Target, a type II toxin-antitoxin HicA family toxin from Caudoviricetes: MTVARRQESDVVGAVLEAAGLEYSVHVGRKHVKVKWELGGRKFSYSCAKTPSDWRALENCRCSVRRILRAEGVSV

Starting design, an 89-residue minibinder: GIEEVRRLVRRLEEEGLARFFSEEDLAVLRDIKDAYEGAYRISNRVMDAIVEAKRQGAPPSIVERLQEIANELSALADRLEEEERRASS

Predicted complex (target, then binder):
Amino acid sequence: MTVARRQESDVVGAVLEAAGLEYSVHVGRKHVKVKWELGGRKFSYSCAKTPSDWRALENCRCSVRRILRAEGVSV
Amino acid sequence: GIEEVRRLVRRLEEEGLARFFSEEDLAVLRDIKDAYEGAYRISNRVMDAIVEAKRQGAPPSIVERLQEIANELSALADRLEEEERRASS
């Protein structure tokens, strides 16, 4: 079994799924956007398209968690 | 393109919203040279500024203004992607 490197959008999606939020993934030329709605507001987080190292992945996870916590979501 | 990104950055400064950004982020915002990368990178920085504004207890109108700018940058990036997609078809 081979452990594949994760993309930032995978990590962002996992955080949103854990929070019970629906989201959409929009693949662009160099970037991937993850979009969701909360409290009548629209959110978009831009991710690298290529796989990232563990620090970049952890930074994305923490950033999205901070955004959600600022909106009152327990994560 | 790039002129629209620079106009949005000027609006951040003129409206007194720059105070919610780190100095590192402000330096990036002021030195944007590419519209696509600018729209992408600035959008995430505005999201960070929204978190900071909420932490500081900024009024909802300030948060809404930051959110509007973030959405405009995201929409700009979407337009640039769509234009490239059509050019490739």

The site combined the target's strands and a loop, rich in basic residues such as Arg29, Lys33, Lys35 and Arg41, with a helical patch around Arg66, Ile67 and Ala70. The binder's third helix ran from target His31 past Ser46 to that patch, while its fourth helix offered acidic side chains to the basic residues. All structures and binding effects described here were computed, and none was measured.

The first trial built Y40S+M47Q+K54F from the starting design, and it was predicted to be a far weaker binder. Binder Tyr40 had rested on target His31, Ser46 and Cys47, binder Met47 on target Phe43 and Ile67, and binder Lys54 had formed a salt bridge with target Glu71. The variant could not be placed reliably on the target. Giving up a ring, a nonpolar contact and a charge pair together was plausibly too much, and the edits were dropped.

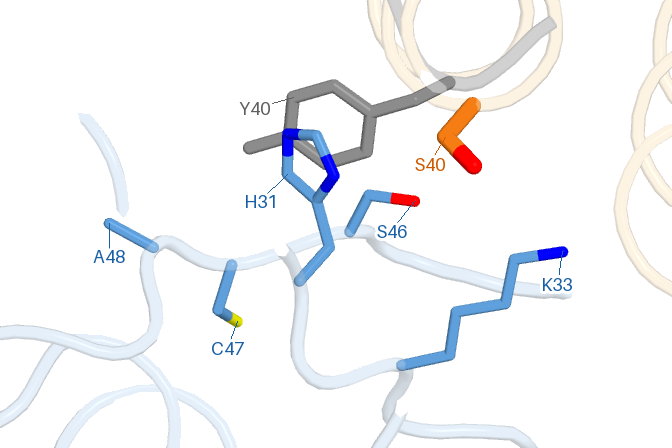
Y40S near target His31, Ser46 and Cys47, with the old side chain gray, the new one orange and target residues blue. The close-ups each come from a single predicted structure, whose polar contacts are dashed; the discussion ignores those that don't recur across predictions.

With D48M, the binder was predicted to bind the target much more readily. The aspartate, on the third helix, had only grazed target Arg66, whereas methionine lay against Ser63, Arg66 and Ile67. Binder Glu37 also gained a hydrogen bond to target His31. A long, flexible, nonpolar side chain probably suited this spot because it could cover the isoleucine and the hydrocarbon part of the arginine. This became the best design so far.

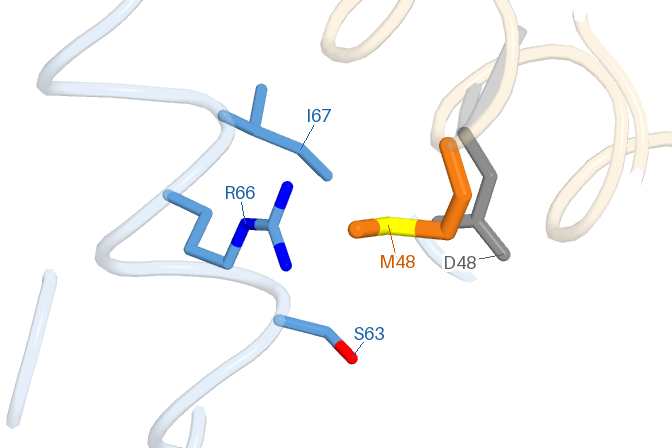
D48M beside target Ser63, Arg66 and Ile67.

Y40H+Q67H+E81D was expected to bind far more avidly. Binder His40 kept the tyrosine's packing on target His31 and Ser46 and added a hydrogen bond to Ser46. On the fourth helix, His67 replaced a hydrogen bond to target Arg41 with packing on Arg41 and Phe43. Binder Asp81 still bonded to the target's Arg29 backbone but lost the glutamate's packing, and binder Glu64 gained a salt bridge to target Arg41. The trial could not divide the credit, and all three edits were carried forward.

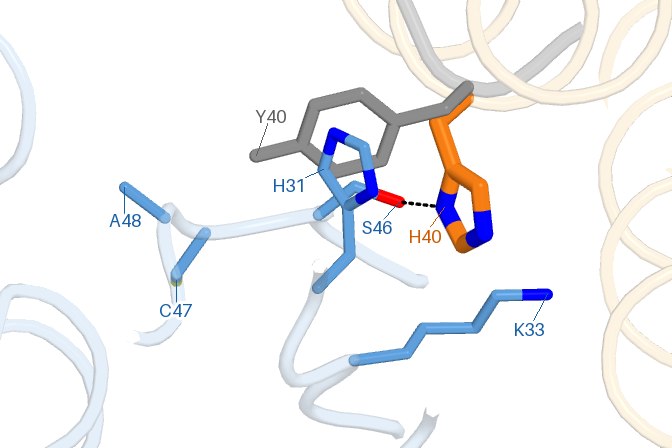
Y40H with target His31, Lys33 and Ser46.

For E64D, predicted binding moved neither up nor down. Either acid on the binder's fourth helix formed the salt bridge with target Arg41, so side-chain length seemed to matter little. The edit was not kept.

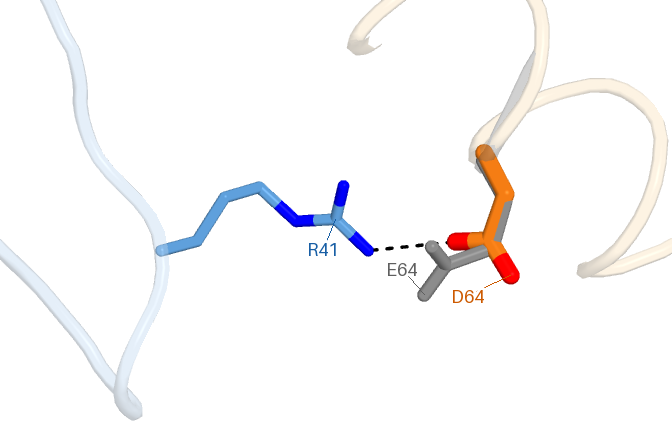
E64D next to target Arg41.

H40L+N44D+M47V was strongly detrimental to predicted binding. Binder Leu40 touched target His31 and Lys33 but lost Ser46. Binder Asp44 hydrogen-bonded to target Ser46 without the asparagine's packing on Tyr45, and the short binder Val47 reached target Ile67 but no longer Phe43. Binder Tyr36 also lost contacts. The middle of the third helix thus gave up contact with several strand residues, a likely reason for the decline, and the edits were discarded.

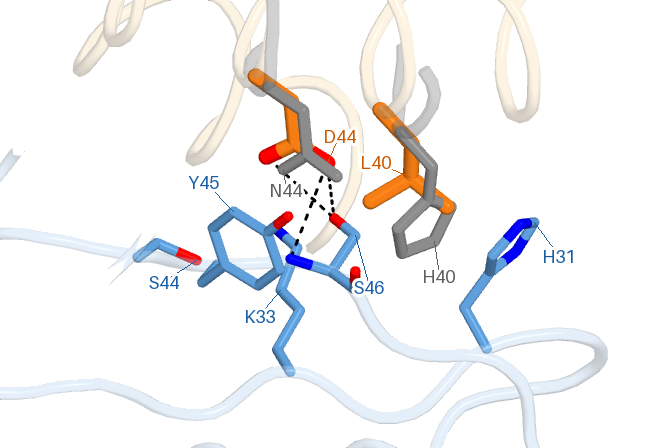
H40L and N44D by target His31, Tyr45 and Ser46.

The Y36D variant, built from the best design so far, was modelled as neither stronger nor weaker. Binder Tyr36 had packed on target Lys30 and His31 and bonded to their backbone, while aspartate kept only a hydrogen bond to His31. The ring's many contacts were apparently dispensable, or perhaps offset by bringing an acid near a basic loop. Tyrosine stayed.

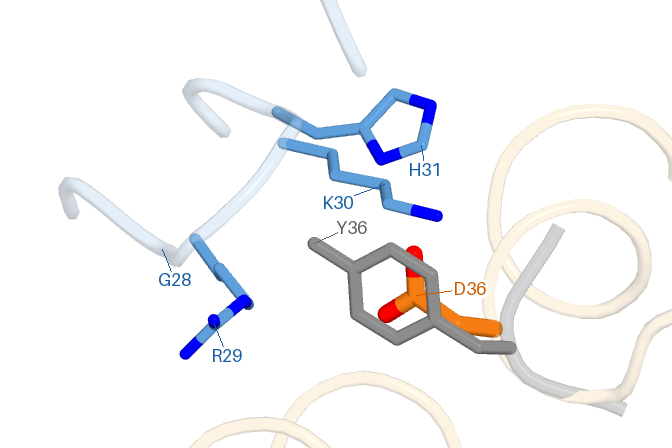
Y36D at target Lys30 and His31.

Carrying Y36F+E37P+V51I, the binder was predicted to bind less readily. Neither binder Phe36 nor Pro37 held a steady contact, so both positions lost their hydrogen bonds to target His31. Binder Ile51 kept target Arg66 and Ile67 but lost Ala70, and binder His40 lost its bond to target Ser46. Proline lacks a backbone NH and may have disturbed the third helix, though no edit was isolated. None was retained.

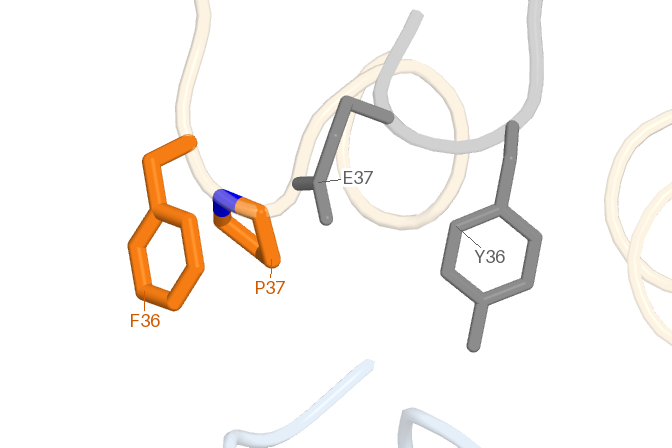
Y36F and E37P, with the old binder laid onto the new pose and no target residue near enough to draw.

With V51W+E64Y+D78W, binding was expected to be far less avid. Binder Val51 had fitted against target Arg66, Ile67 and Ala70, binder Glu64 had paired with target Arg41, and binder Asp78 with target Lys33 and Lys35. No dependable bound arrangement emerged for the variant. Three bulky aromatics may have crowded the interface while removing favorable charge, and they were set aside.

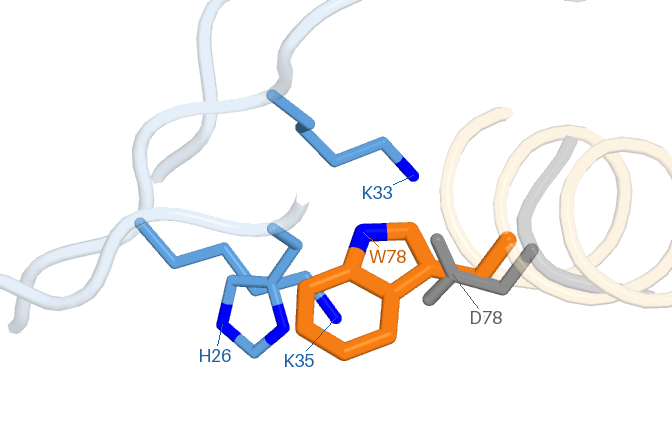
D78W near target His26, Lys33 and Lys35, with the variant laid onto the earlier design's pose.

E64R+E84Q+R85H shifted predicted binding in neither direction. Binder Arg64 put a like charge beside target Arg41, binder Gln84 turned a salt bridge with target Arg29 into a hydrogen bond, and binder His85 lost the arginine's marginal contact. The contacts alone would have suggested a loss, so these charge pairs on the fourth helix probably contributed little. The best design so far stood.

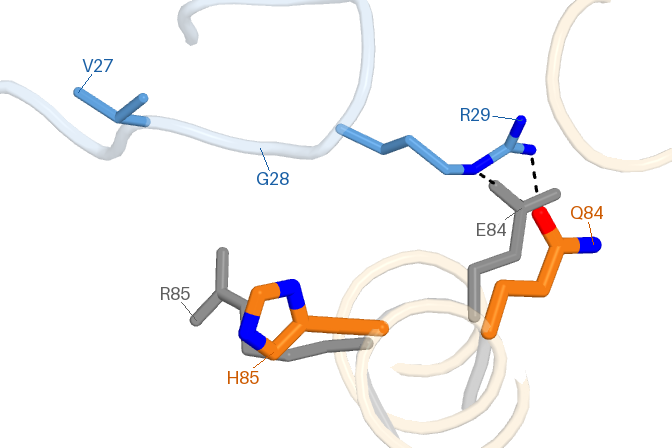
E84Q and R85H alongside target Val27, Gly28 and Arg29.

For predicted binding, Y36E+S43L+E64D was beneficial. Binder Glu36 kept just a hydrogen bond to target His31, and binder Asp64 preserved the salt bridge to target Arg41. On the third helix, Leu43 packed against target Ser44, which the serine had hardly reached. Since E64D and the similar Y36D had each been neutral, leucine filling that gap was an appealing explanation, but it was not tested alone. All three edits entered the best design so far.

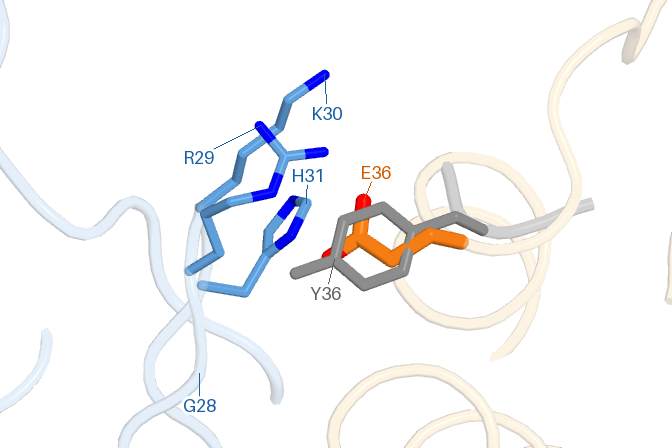
Y36E with target Arg29, Lys30 and His31.

The H40Y variant of that design was predicted to be the weaker binder. Binder Tyr40 packed on target His31, Lys33 and Ser46 but lacked the histidine's hydrogen bond to Ser46, and binder Glu36 lost its bond to target His31. This single reversal suggested that a compact ring able to bond with the serine fitted better than a larger one touching more residues. Histidine stayed.

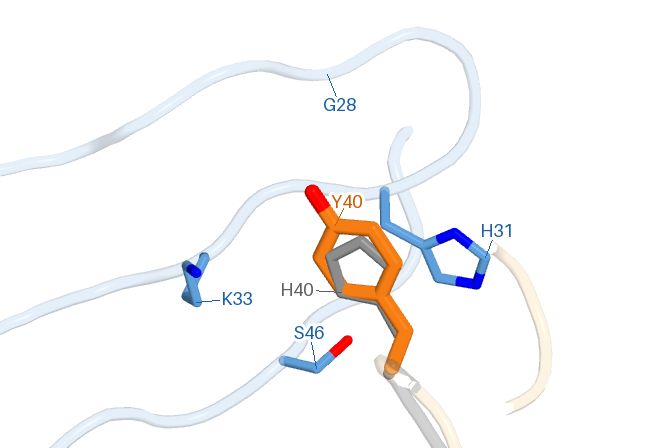
H40Y among target His31, Lys33 and Ser46.

With H40Q+V51D+S74E, the modelled binder engaged the target much less readily. Binder Gln40 reproduced the histidine's contacts. Binder Asp51 gained a salt bridge to target Arg66 but lost Ile67, while binder Glu74 gained one to target Lys35 but gave up the serine's hydrogen bonds to Lys33 and Ser44. The new charge pairs evidently did not compensate, perhaps because a carboxylate was costly to bury in the nonpolar patch. The edits were dropped.

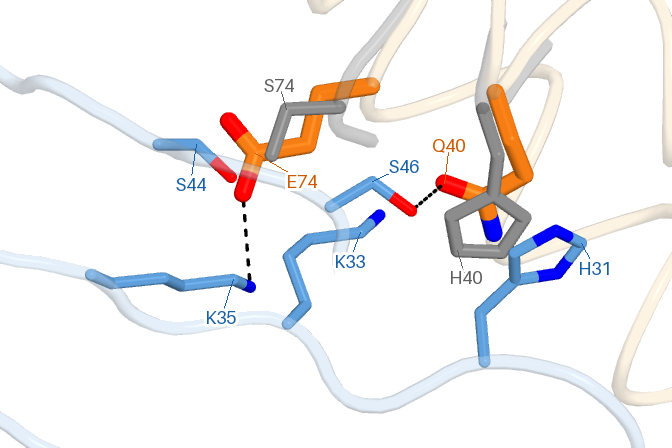
H40Q and S74E with target His31, Lys33, Lys35, Ser44 and Ser46.

E37T+L43D+N44V was expected to bind far less avidly. Binder Thr37 lost what had become only a faint contact with target His31. Binder Asp43 exchanged packing on target Ser44 for a hydrogen bond to Ser46, and binder Val44 still touched target Tyr45 and Ser46 but could not make the asparagine's bond to the Ser46 backbone. Swapping the polar and nonpolar roles of these neighbors probably mismatched the strand, and the variant was abandoned.

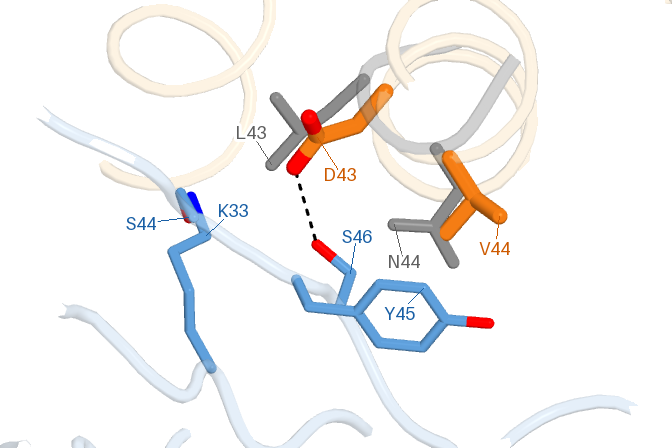
N44V and L43D against target Ser44, Tyr45 and Ser46.

A75M+D81E+E84T left predicted binding about where it was. Binder Met75 found no lasting contact, binder Glu81 packed on target Gly28 as the aspartate had, and binder Thr84 touched target Arg29 without a salt bridge. The far end of the fourth helix again looked tolerant. Nothing was carried forward.

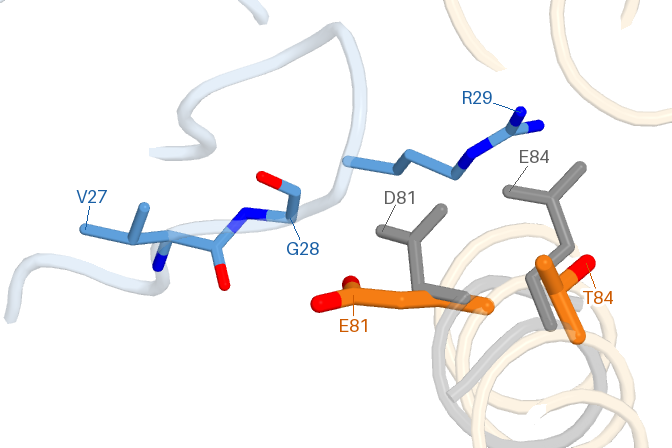
D81E and E84T beside target Val27, Gly28 and Arg29.

E37D was neutral for predicted binding. Binder Asp37 packed on target His31, which the glutamate had only brushed, but that extra contact at the edge of the site seemed to be worth little. Glutamate stayed.

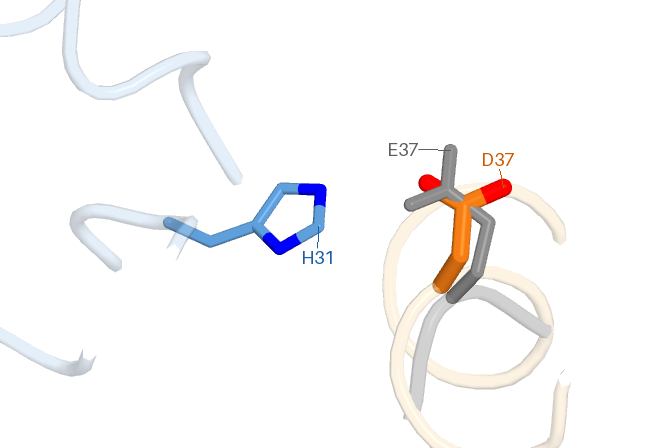
E37D next to target His31.

Built from the best design so far, L43F+N44Q+R85Y was predicted to be a much weaker binder. Binder Phe43 still packed on target Ser44, binder Gln44 kept the asparagine's contacts and added a hydrogen bond to target Tyr45, and binder Tyr85 only skimmed target Arg29. These contacts did not explain the drop. Elsewhere, binder Met48 lost target Arg66 and binder Ser74 lost its bond to target Ser44, hinting that larger side chains had nudged the helices out of place. The edits were not kept.

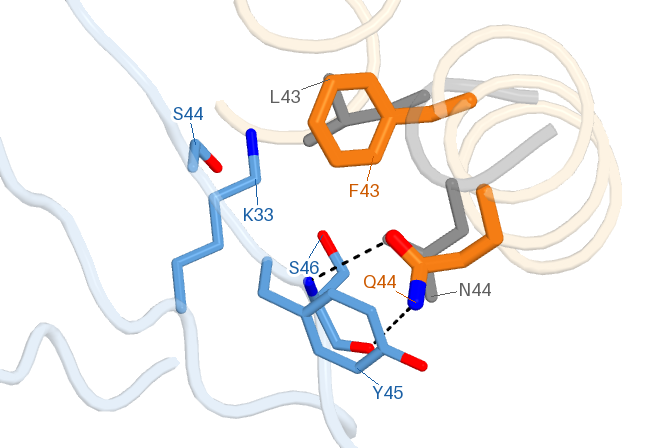
N44Q and L43F by target Ser44, Tyr45 and Ser46.

Given H40I+M48D+S74D, the binder was predicted to bind less readily. Binder Ile40 retained only target His31, and binder Asp48 lost the methionine's packing on the target helix. Binder Asp74 gained salt bridges to target Lys33 and Lys35, apparently without making up the difference. The first two edits each removed a residue that a single-edit trial had favored, which could account for the result. All three were dropped.

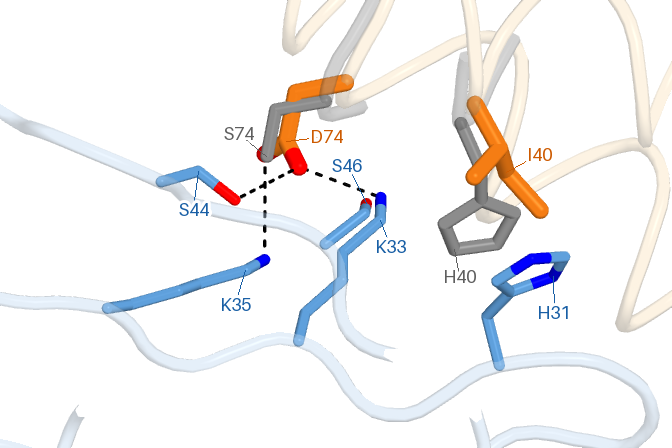
S74D and H40I with target His31, Lys33, Lys35 and Ser46.

With L43I+N71S+D78N, less avid binding was expected. Binder Ile43 still packed on target Ser44, binder Ser71 lost a slight contact with target Lys42, and binder Asn78 traded salt bridges to target Lys33 and Lys35 for a hydrogen bond to Lys33. As in the variant containing L43F, binder Met48 slipped off target Arg66 and binder Ser74 lost its bond to target Ser44. Side-chain shape at binder position 43 or the lost charge could have been responsible. The best design so far was unchanged.

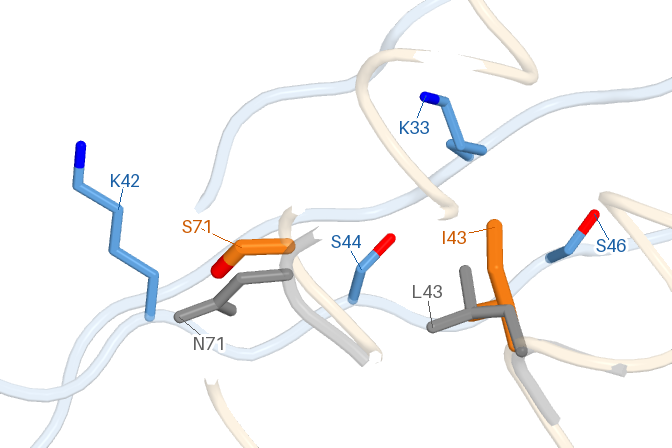
L43I and N71S near target Lys42, Ser44 and Ser46.

D78S produced no clear change in predicted binding. Binder Ser78 hydrogen-bonded to target Lys33 in place of the aspartate's salt bridges to Lys33 and Lys35. A small polar residue therefore seemed sufficient, making the lost charge a less likely culprit in the previous trial. Aspartate stayed.

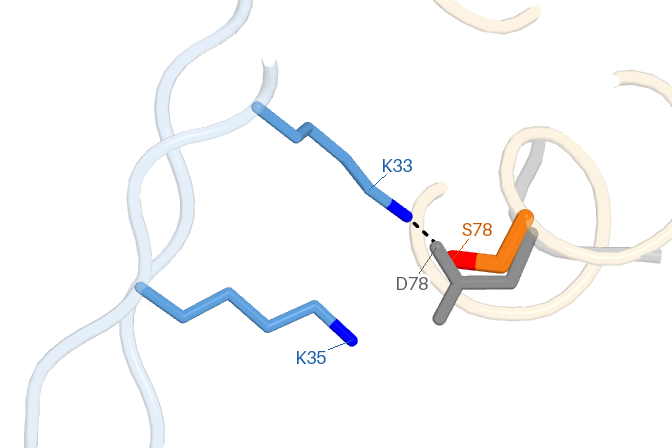
D78S beside target Lys33 and Lys35.

The best design overall carried Y36E+Y40H+S43L+D48M+E64D+Q67H+E81D. It had a confidently modelled interface and was predicted to bind far better than the starting design.

Final design: GIEEVRRLVRRLEEEGLARFFSEEDLAVLRDIKDAEEGAHRILNRVMMAIVEAKRQGAPPSIVDRLHEIANELSALADRLDEEERRASS

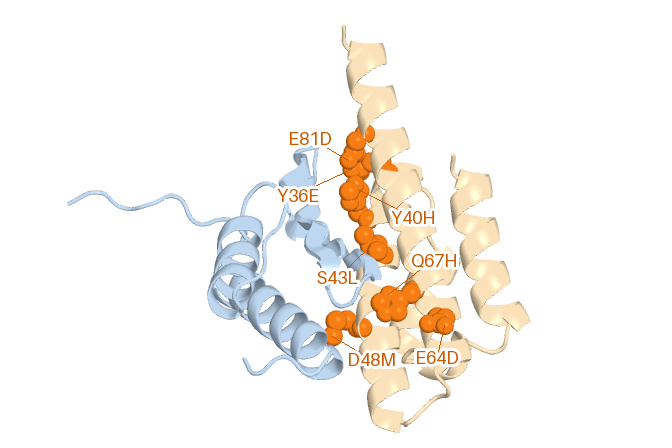
The whole final complex, with the target pale blue, the binder pale orange and side chains that differ from the start as orange spheres.

For this target, the predictions favored a closely fitted third helix. The clearest evidence was for binder Met48, a long nonpolar side chain over target Ser63, Arg66 and Ile67, and binder His40, a compact ring packing on target His31 and hydrogen-bonding to Ser46. Combined edits gave less direct support for binder Leu43 against target Ser44, binder Asn44 bonding to the target's Ser46 backbone, and nonpolar binder Met47 and Val51 covering target Phe43, Ile67 and Ala70. On the fourth helix, the favored design placed His67 against target Arg41 and Phe43, and a small hydrogen-bonding Ser74 by target Lys33 and Ser44.

Although the site was basic, individual salt bridges from binder positions 64, 78 and 84 appeared expendable, and an acid could stand in for the ring at binder position 36. The predictions argued against designs that put acids in place of nonpolar packing at binder positions 43, 48 or 51, that added bulk at 43, 44 or 51, or that introduced proline into the third helix, with the caveat that those changes were tested in combinations.